The target was elongation factor 1-beta from a Thermoplasmata archaeon.

Target sequence: MGEVVALIRVMPKDILDEAGMEKLKSRIEGRIKEPARLERMEVKDIAFGIKAINVTVVVPDAAGGADLVAESLSKIDEVESAEVVDVGRL

Starting binder, a nanobody numbered sequentially along its chain: QVQLQESGGGLVQAGGSLRLSCAASGSLDRNALMGWYRQAPGKEREFVAGIFGTRITNYADSVKGRFTISRDNDTVYLQMNSLKPEDTAVYYCAAVGLTSRGDSPDDAYWGQGTQVTVSS

This is the structural model for those sequences.
Amino acid sequence: MGEVVALIRVMPKDILDEAGMEKLKSRIEGRIKEPARLERMEVKDIAFGIKAINVTVVVPDAAGGADLVAESLSKIDEVESAEVVDVGRL
Amino acid sequence: QVQLQESGGGLVQAGGSLRLSCAASGSLDRNALMGWYRQAPGKEREFVAGIFGTRITNYADSVKGRFTISRDNDTVYLQMNSLKPEDTAVYYCAAVGLTSRGDSPDDAYWGQGTQVTVSS
Repeated sequence: MGEVVALIRVMPKDILDEAGMEKLKSRIEGRIKEPARLERMEVKDIAFGIKAINVTVVVPDAAGGADLVAESLSKIDEVESAEVVDVGRL
Repeated sequence: QVQLQESGGGLVQAGGSLRLSCAASGSLDRNALMGWYRQAPGKEREFVAGIFGTRITNYADSVKGRFTISRDNDTVYLQMNSLKPEDTAVYYCAAVGLTSRGDSPDDAYWGQGTQVTVSS
């Protein structure tokens, strides 16, 4: 019944220019499918010129829902890692 | 708490090489970001090189092709080749701990710096 909001940190494999970053954001959007929904995507400067994409998704409160989204994102060729870094209930 | 200790600085003639090391005490996540900044007298601190995990690297344009960053567990290295007088600076190691809560820029740790002097 309930839903969970999850923050997934996506780390690209390379330093991407603006066009590369927009392409990656589109790939991320394309991987988020029902029952998950994408709420927000924000590029963050972490350190050393290295950026992350913070992806906020809402998933049903079922076992492993947010982890399944993160696993799917980690399979994108341009992605080094995708990890759930925060979870909250709605 | 993470503490960072730099070593390997010194005096070298132009064209020479040095290898800086930075050892972290305490636990760093293997996905932590580590890197190097430098500050010459009278100038602002500037980015030199950074590494995420063991594979993702970035370099300032002024050092590309001459400097190589690498990481082995809790130690980050900066191999500096073809040194120029312009590379003279205090080199600072920095680490950014990525927590499970995500936003890590406010959690930066800094070493005390090591002097690199390149004579012409």

All structures and binding outcomes here were predicted by computer, and none was checked by experiment.

We began with F52D, in the binder's CDR2, where the phenylalanine rested against the target's M11. Our model estimated that the replacement greatly diminished binding. The variant had no reliable docked structure, so we could only infer the reason. A methionine offers a greasy surface, which an aromatic ring can cover and a short, charged aspartate cannot.

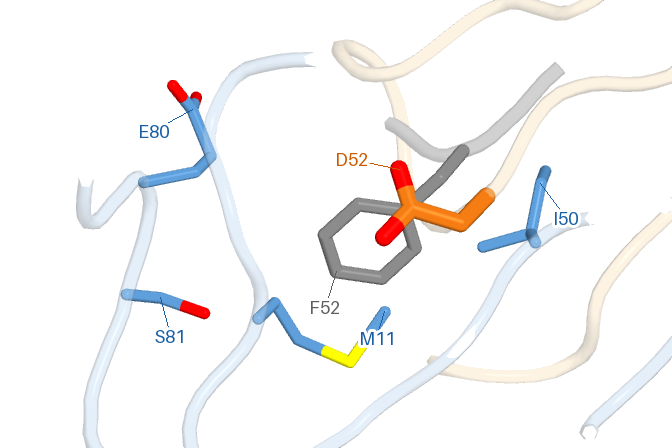
F52D near target M11, I50, E80 and S81, with the old side chain gray, the new one orange and the target's residues blue. Dashes in these pictures mark polar contacts in a single prediction; the text follows the consensus of the predictions, so the two can differ.

Next came G35T, in CDR1, at a glycine that only grazed the target's F48. Checked in silico, it looked like a major downgrade in binding, and no trustworthy complex emerged. Glycine has no side chain, and that may have been its contribution: it left room for the target's ring, room that a branched threonine would take up.

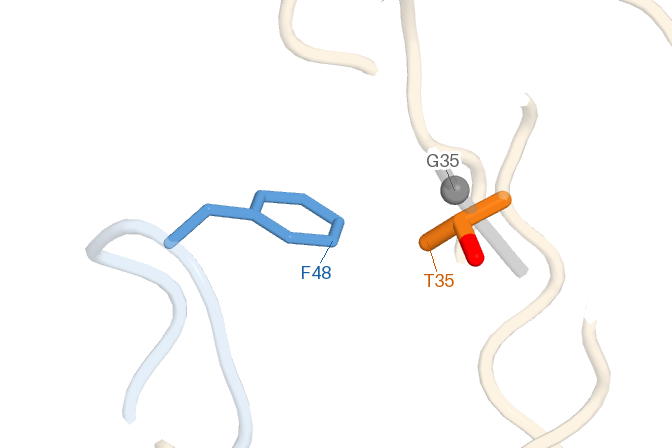
G35T beside target F48.

F52M/V96T paired a replacement at the ring touching target M11 with one in CDR3, where the valine lay against target A47. The predicted grip of this variant loosened sharply, and its placement was uncertain. Methionine kept the greasy character but gave up the flat ring, while threonine put a hydroxyl into a nonpolar contact. Either could have done the damage.

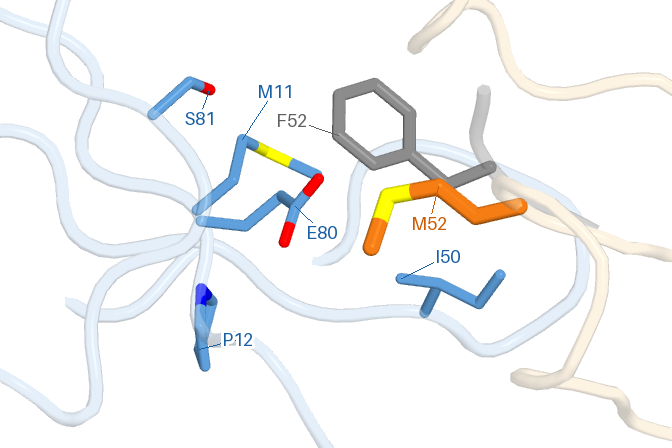
F52M among target M11, P12, I50, E80 and S81.

In L33R/R55T, the CDR1 leucine had been nestled among the target's I46, A47, F48 and I50, and the CDR2 arginine had formed a salt bridge with target E80. For predicted binding, the pair was highly detrimental. There was no dependable structure to inspect. Pushing a charge into that hydrophobic patch was a plausible cause, but the arginine of the salt bridge had gone at the same time.

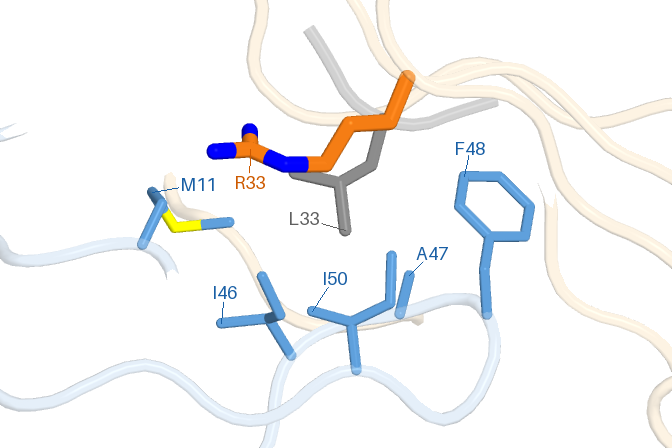
L33R with target M11, I46, A47, F48 and I50.

I56L/A94V involved a CDR2 isoleucine that touched the target's K13 and E80, and an alanine at the base of CDR3 that touched target F48. Our model estimated that the pair boosted binding, and this variant became the parent.

L56 now lay along the target loop, meeting P12, K13, D14, I15 and I50, while V94 stayed against F48. Binder F52 picked up target E80 and binder V96 reached F48, although the binder's R55 lost its salt bridge to E80. Leucine branches farther from the backbone than isoleucine does, which may have let it fit the loop more fully.

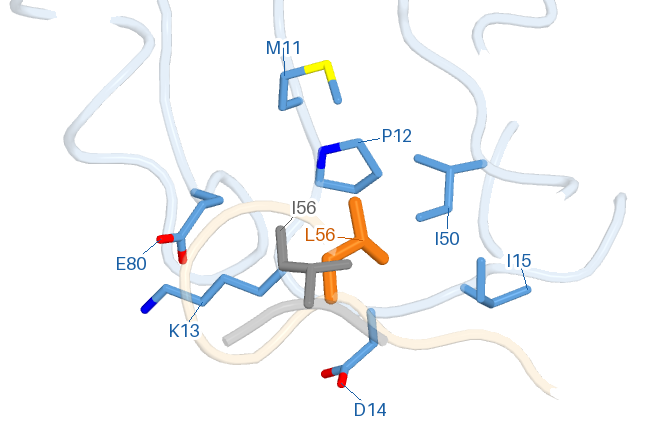
I56L with target M11, P12, K13, D14, I15, I50 and E80.

V94A then restored the alanine at that contact with target F48. In silico it looked like a wash for binding, so the parent kept its valine. Alanine still reached the ring. This separated the previous two replacements and suggested that I56L had supplied most of the gain.

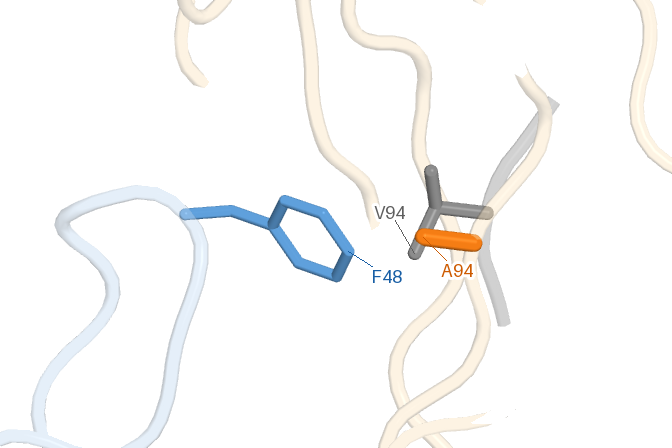
V94A next to target F48.

T99S/P105F changed two CDR3 residues, a threonine with a backbone hydrogen bond to target R9 and a proline with no persistent target contact. The modelled grip neither tightened nor loosened, and the parent stood. Serine preserved the hydrogen bond, as one would expect when the backbone does the work. F105 found target A47, but binder L56 slipped off target P12, so gain and loss may have cancelled.

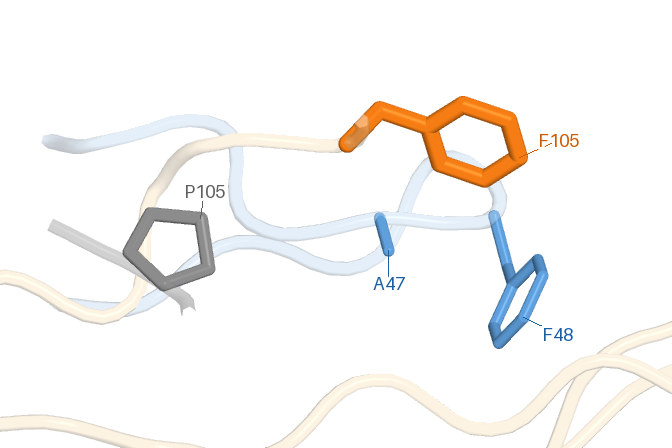
P105F near target A47 and F48, with the old binder overlaid on the new pose.

G50R/R55G was in CDR2. The glycine skimmed the target's F48 and I50, and the arginine now lay against target K13, one positive charge near another. For binding, the pair was predicted to be severely detrimental, and it yielded no credible complex. Any relief from removing that repulsion was evidently not enough. A long, charged side chain at binder position 50 probably crowded the hydrophobic patch, though a glycine at 55 could also have made the loop floppier.

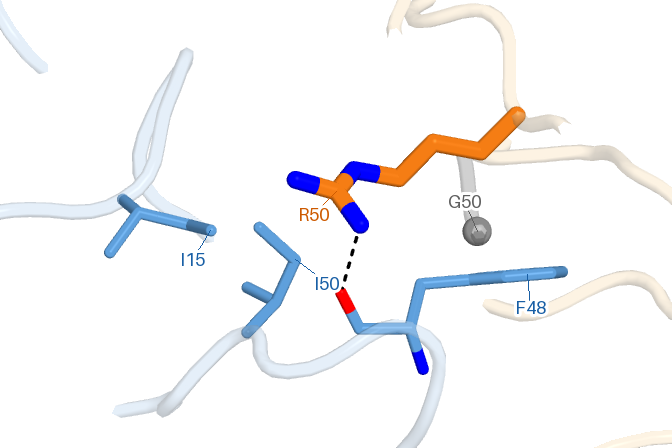
G50R with target I15, F48 and I50.

L33I/G50I placed isoleucines at two binder sites facing that patch: the leucine among target I46, A47, F48 and I50, and the glycine just within reach of F48 and I50. Our model estimated that binding fell steeply, and it could not dock the variant with confidence. Both new residues were hydrophobic, so shape was the likelier problem, whether from shifting the branch at 33 or filling the space at 50.

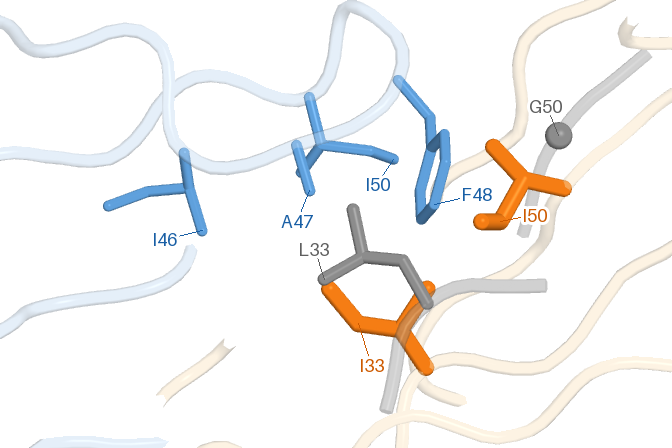
L33I/G50I with target I46, A47, F48 and I50.

D103A removed a CDR3 aspartate that made only glancing contact with target K44. Our computational check showed essentially unchanged binding, and the replacement was not kept. The alanine settled against target I46, perhaps exchanging a weak electrostatic attraction for an equally modest nonpolar contact.

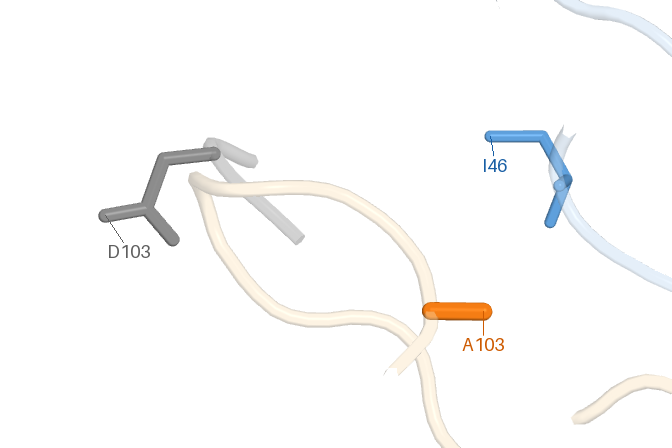
D103A near target I46, with the old binder overlaid on the new pose.

R101P/P105I moved a proline within CDR3, altering two residues that had no lasting contact with the target in this parent. The predicted grip tightened, and the variant became the new parent.

P101 sat against the target's L7, V85 and D86. I105 touched target A47 and made a main-chain hydrogen bond with the backbone of I46. Binder L98 gained a backbone hydrogen bond to target R9 and binder S104 met I46, while V96 left A47 and F48, and R55 no longer crowded the charge of target K13. Proline stiffens a loop but cannot donate a backbone hydrogen bond, so relocating it may have both shaped CDR3 and freed position 105 to pair with the target strand. The phenylalanine tried there earlier had brought no gain, and neither of these replacements was tested alone.

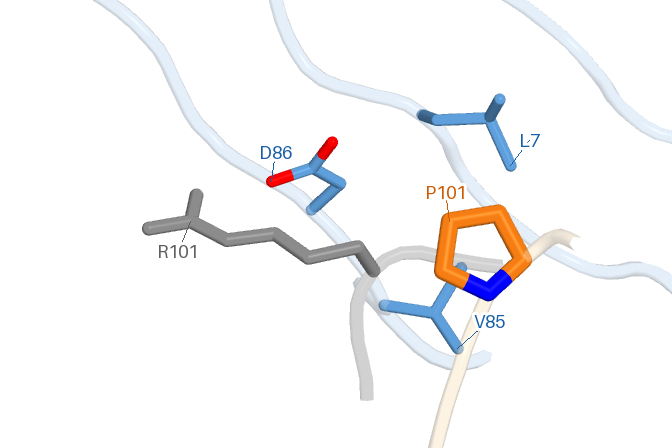
R101P with target L7, V85 and D86, with the old binder overlaid on the new pose.

G35S returned to the binder glycine at the edge of target F48. For computed binding, it was strongly detrimental. The serine did contact F48, but the binder's Y37 lost that ring, its L33 lost target A47 and its L56 lost target P12. Together with the threonine result, this suggested that even a small side chain here kept F48 from seating properly. An added contact could cost better ones around it.

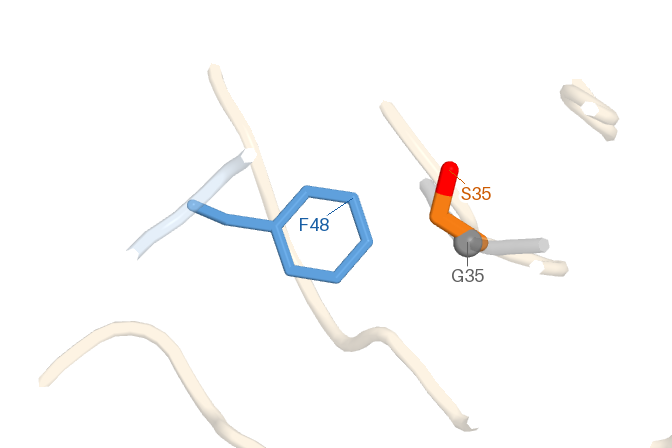
G35S beside target F48.

We saw D103A again, now in the parent with the altered CDR3, where the aspartate brushed target I46. This time our model estimated that it boosted binding, and it was carried forward.

The alanine only lightly touched the target's R9 and I46. Binder L98 traded target I46 for M11, and P101 let go of target L7 and V85. Those contacts did not clearly explain the gain, although removing a charge beside a hydrophobic residue may have helped. The same replacement had been neutral before, so its value seemed to depend on the surrounding loop.

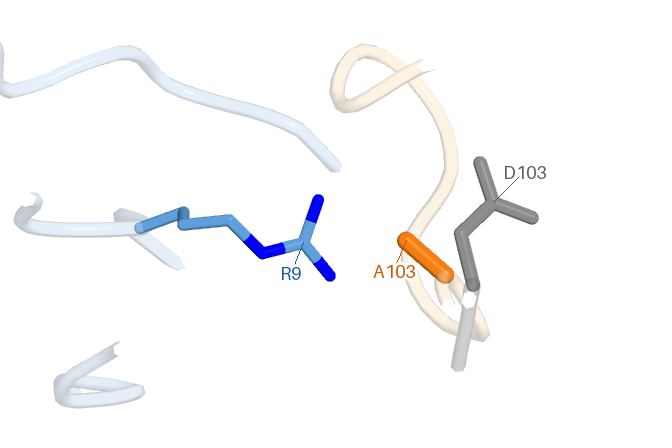
D103A near target R9.

T54P/T99L replaced a CDR2 threonine that made no regular contact and a CDR3 threonine that just reached the target's R9 and V85. Checked in silico, it looked like a binding upgrade, and it took over as the parent.

P54 leaned on target E80, L99 leaned on target E83, and binder N58 added a contact with target I50. A glutamate has a nonpolar stem below its charged tip, and both new residues may have used that surface. Proline might also have steadied CDR2. We could not divide the credit between them.

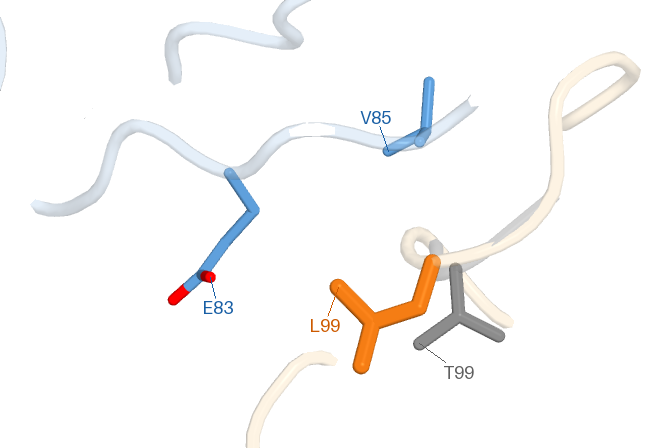
T99L with target E83 and V85.

G50D/F52H combined the binder glycine bordering target F48 and I50 with the phenylalanine that now spanned target M11, E80 and S81. The modelled grip loosened drastically. D50 pressed against target I50, and H52 kept M11 and E80 but not S81. Meanwhile binder L33 lost target I46 and F48, and binder Y37 lost F48 too. As with arginine and isoleucine, a side chain at 50 may have disturbed the seating of the hydrophobic patch, though the smaller, more polar ring at 52 could have shared the blame.

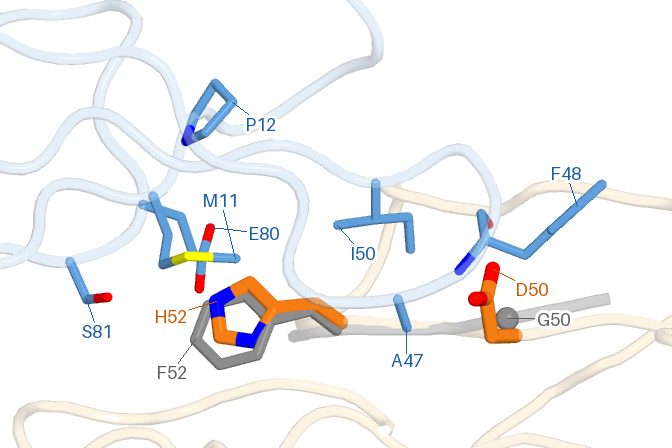
G50D/F52H with target M11, P12, A47, F48, I50, E80 and S81.

V94A/D107N joined the binder valine on target F48 with a CDR3 aspartate that had no stable hold on the target. For predicted binding, the pair was neutral, and neither replacement was adopted. Alanine once more maintained the F48 contact, and N107 stayed unengaged. Position 94 appeared content with either small nonpolar residue.

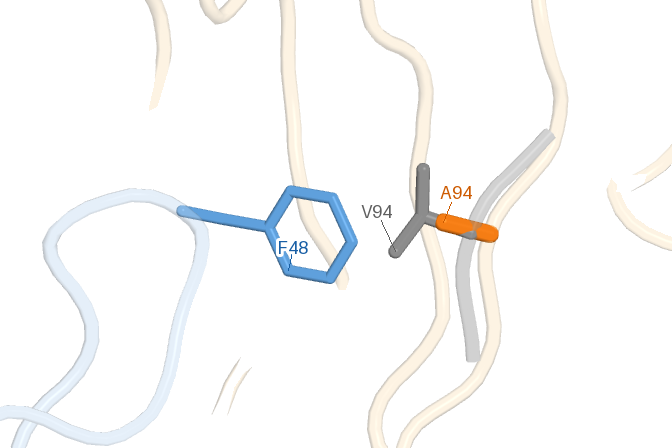
V94A next to target F48.

L28I changed a CDR1 leucine that lay clear of the target. Our model estimated that it made no real difference to binding, so the parent remained. The isoleucine formed no consistent contact either, and a conservative swap away from the interface presumably had little to act on.

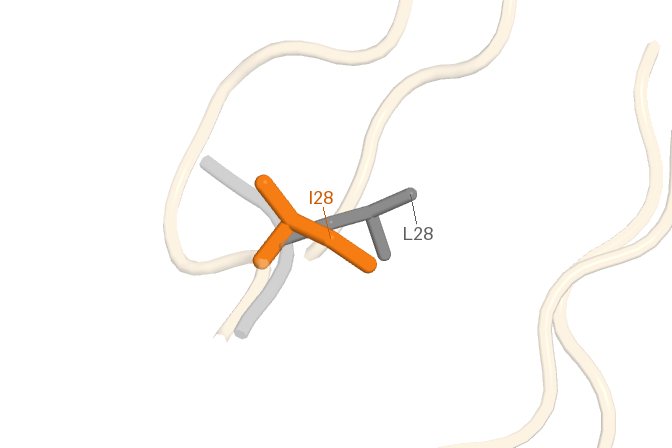
L28I, with no target residue close enough to be drawn.

In R55Y/P101E, the binder arginine had by now settled against the target's K13 and D14, with a salt bridge to D14. The proline touched target D86 and had a backbone hydrogen bond to target R9. In silico, the pair looked like a binding downgrade, and it was set aside. Y55 merely grazed K13, and the salt bridge was gone. E101 kept the hydrogen bond but brought its negative charge close to that of D86. The lost attraction and the new repulsion were both plausible causes.

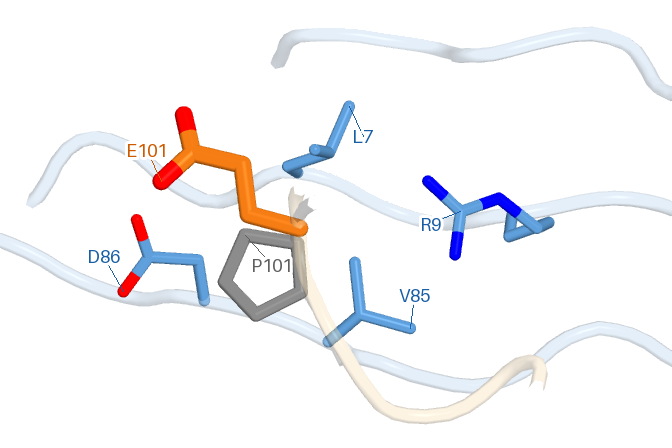
P101E with target L7, R9, V85 and D86.

The best design overall was therefore the parent carrying T54P/I56L/A94V/T99L/R101P/D103A/P105I. It was predicted to bind far better than the starting nanobody, with a confidently modelled interface.

Its sequence: QVQLQESGGGLVQAGGSLRLSCAASGSLDRNALMGWYRQAPGKEREFVAGIFGPRLTNYADSVKGRFTISRDNDTVYLQMNSLKPEDTAVYYCVAVGLLSPGASIDDAYWGQGTQVTVSS

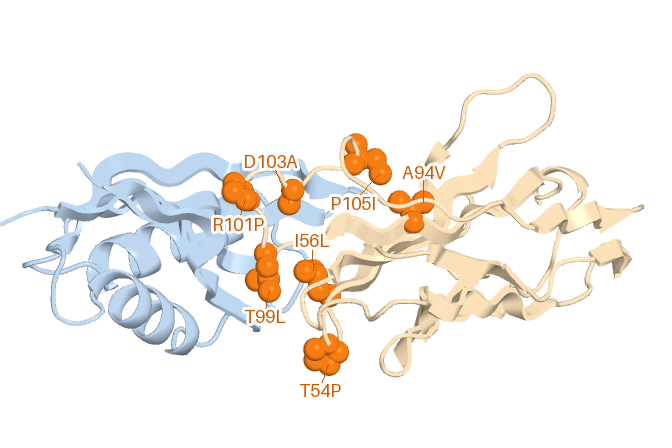
The whole final complex, with the target pale blue, the binder pale orange and the side chains that differ from the start as orange spheres.

So what did this target want? The predictions favored a close nonpolar fit around its I46, A47, F48 and I50. The binder supplied that with leucine at 33, the framework aromatics Y37 and F47, alanine or valine at 94, and valine at 96. Just as important were the glycines at binder positions 35 and 50. Every variant that gave either one a side chain fared much worse, although only 35 was tested alone.

In CDR2, the predictions favored phenylalanine at 52 over target M11, leucine at 56 along the target loop from P12 to I15, and arginine at 55 within reach of target D14. Binder N58 hydrogen-bonded to the backbone of target F48. In CDR3, they favored backbone hydrogen bonds to target R9 and I46, with leucine at 98 on target R9 and M11, proline at 101, alanine at 103 and isoleucine at 105. Proline at 54 and leucine at 99, introduced together, covered the target's E80 and E83.

The things to avoid, by these predictions, were filling the space beside target F48 and putting charge against the hydrophobic patch or M11. Less certainly, they also argued against giving up the binder's L33 or R55, or placing an acidic side chain next to target D86.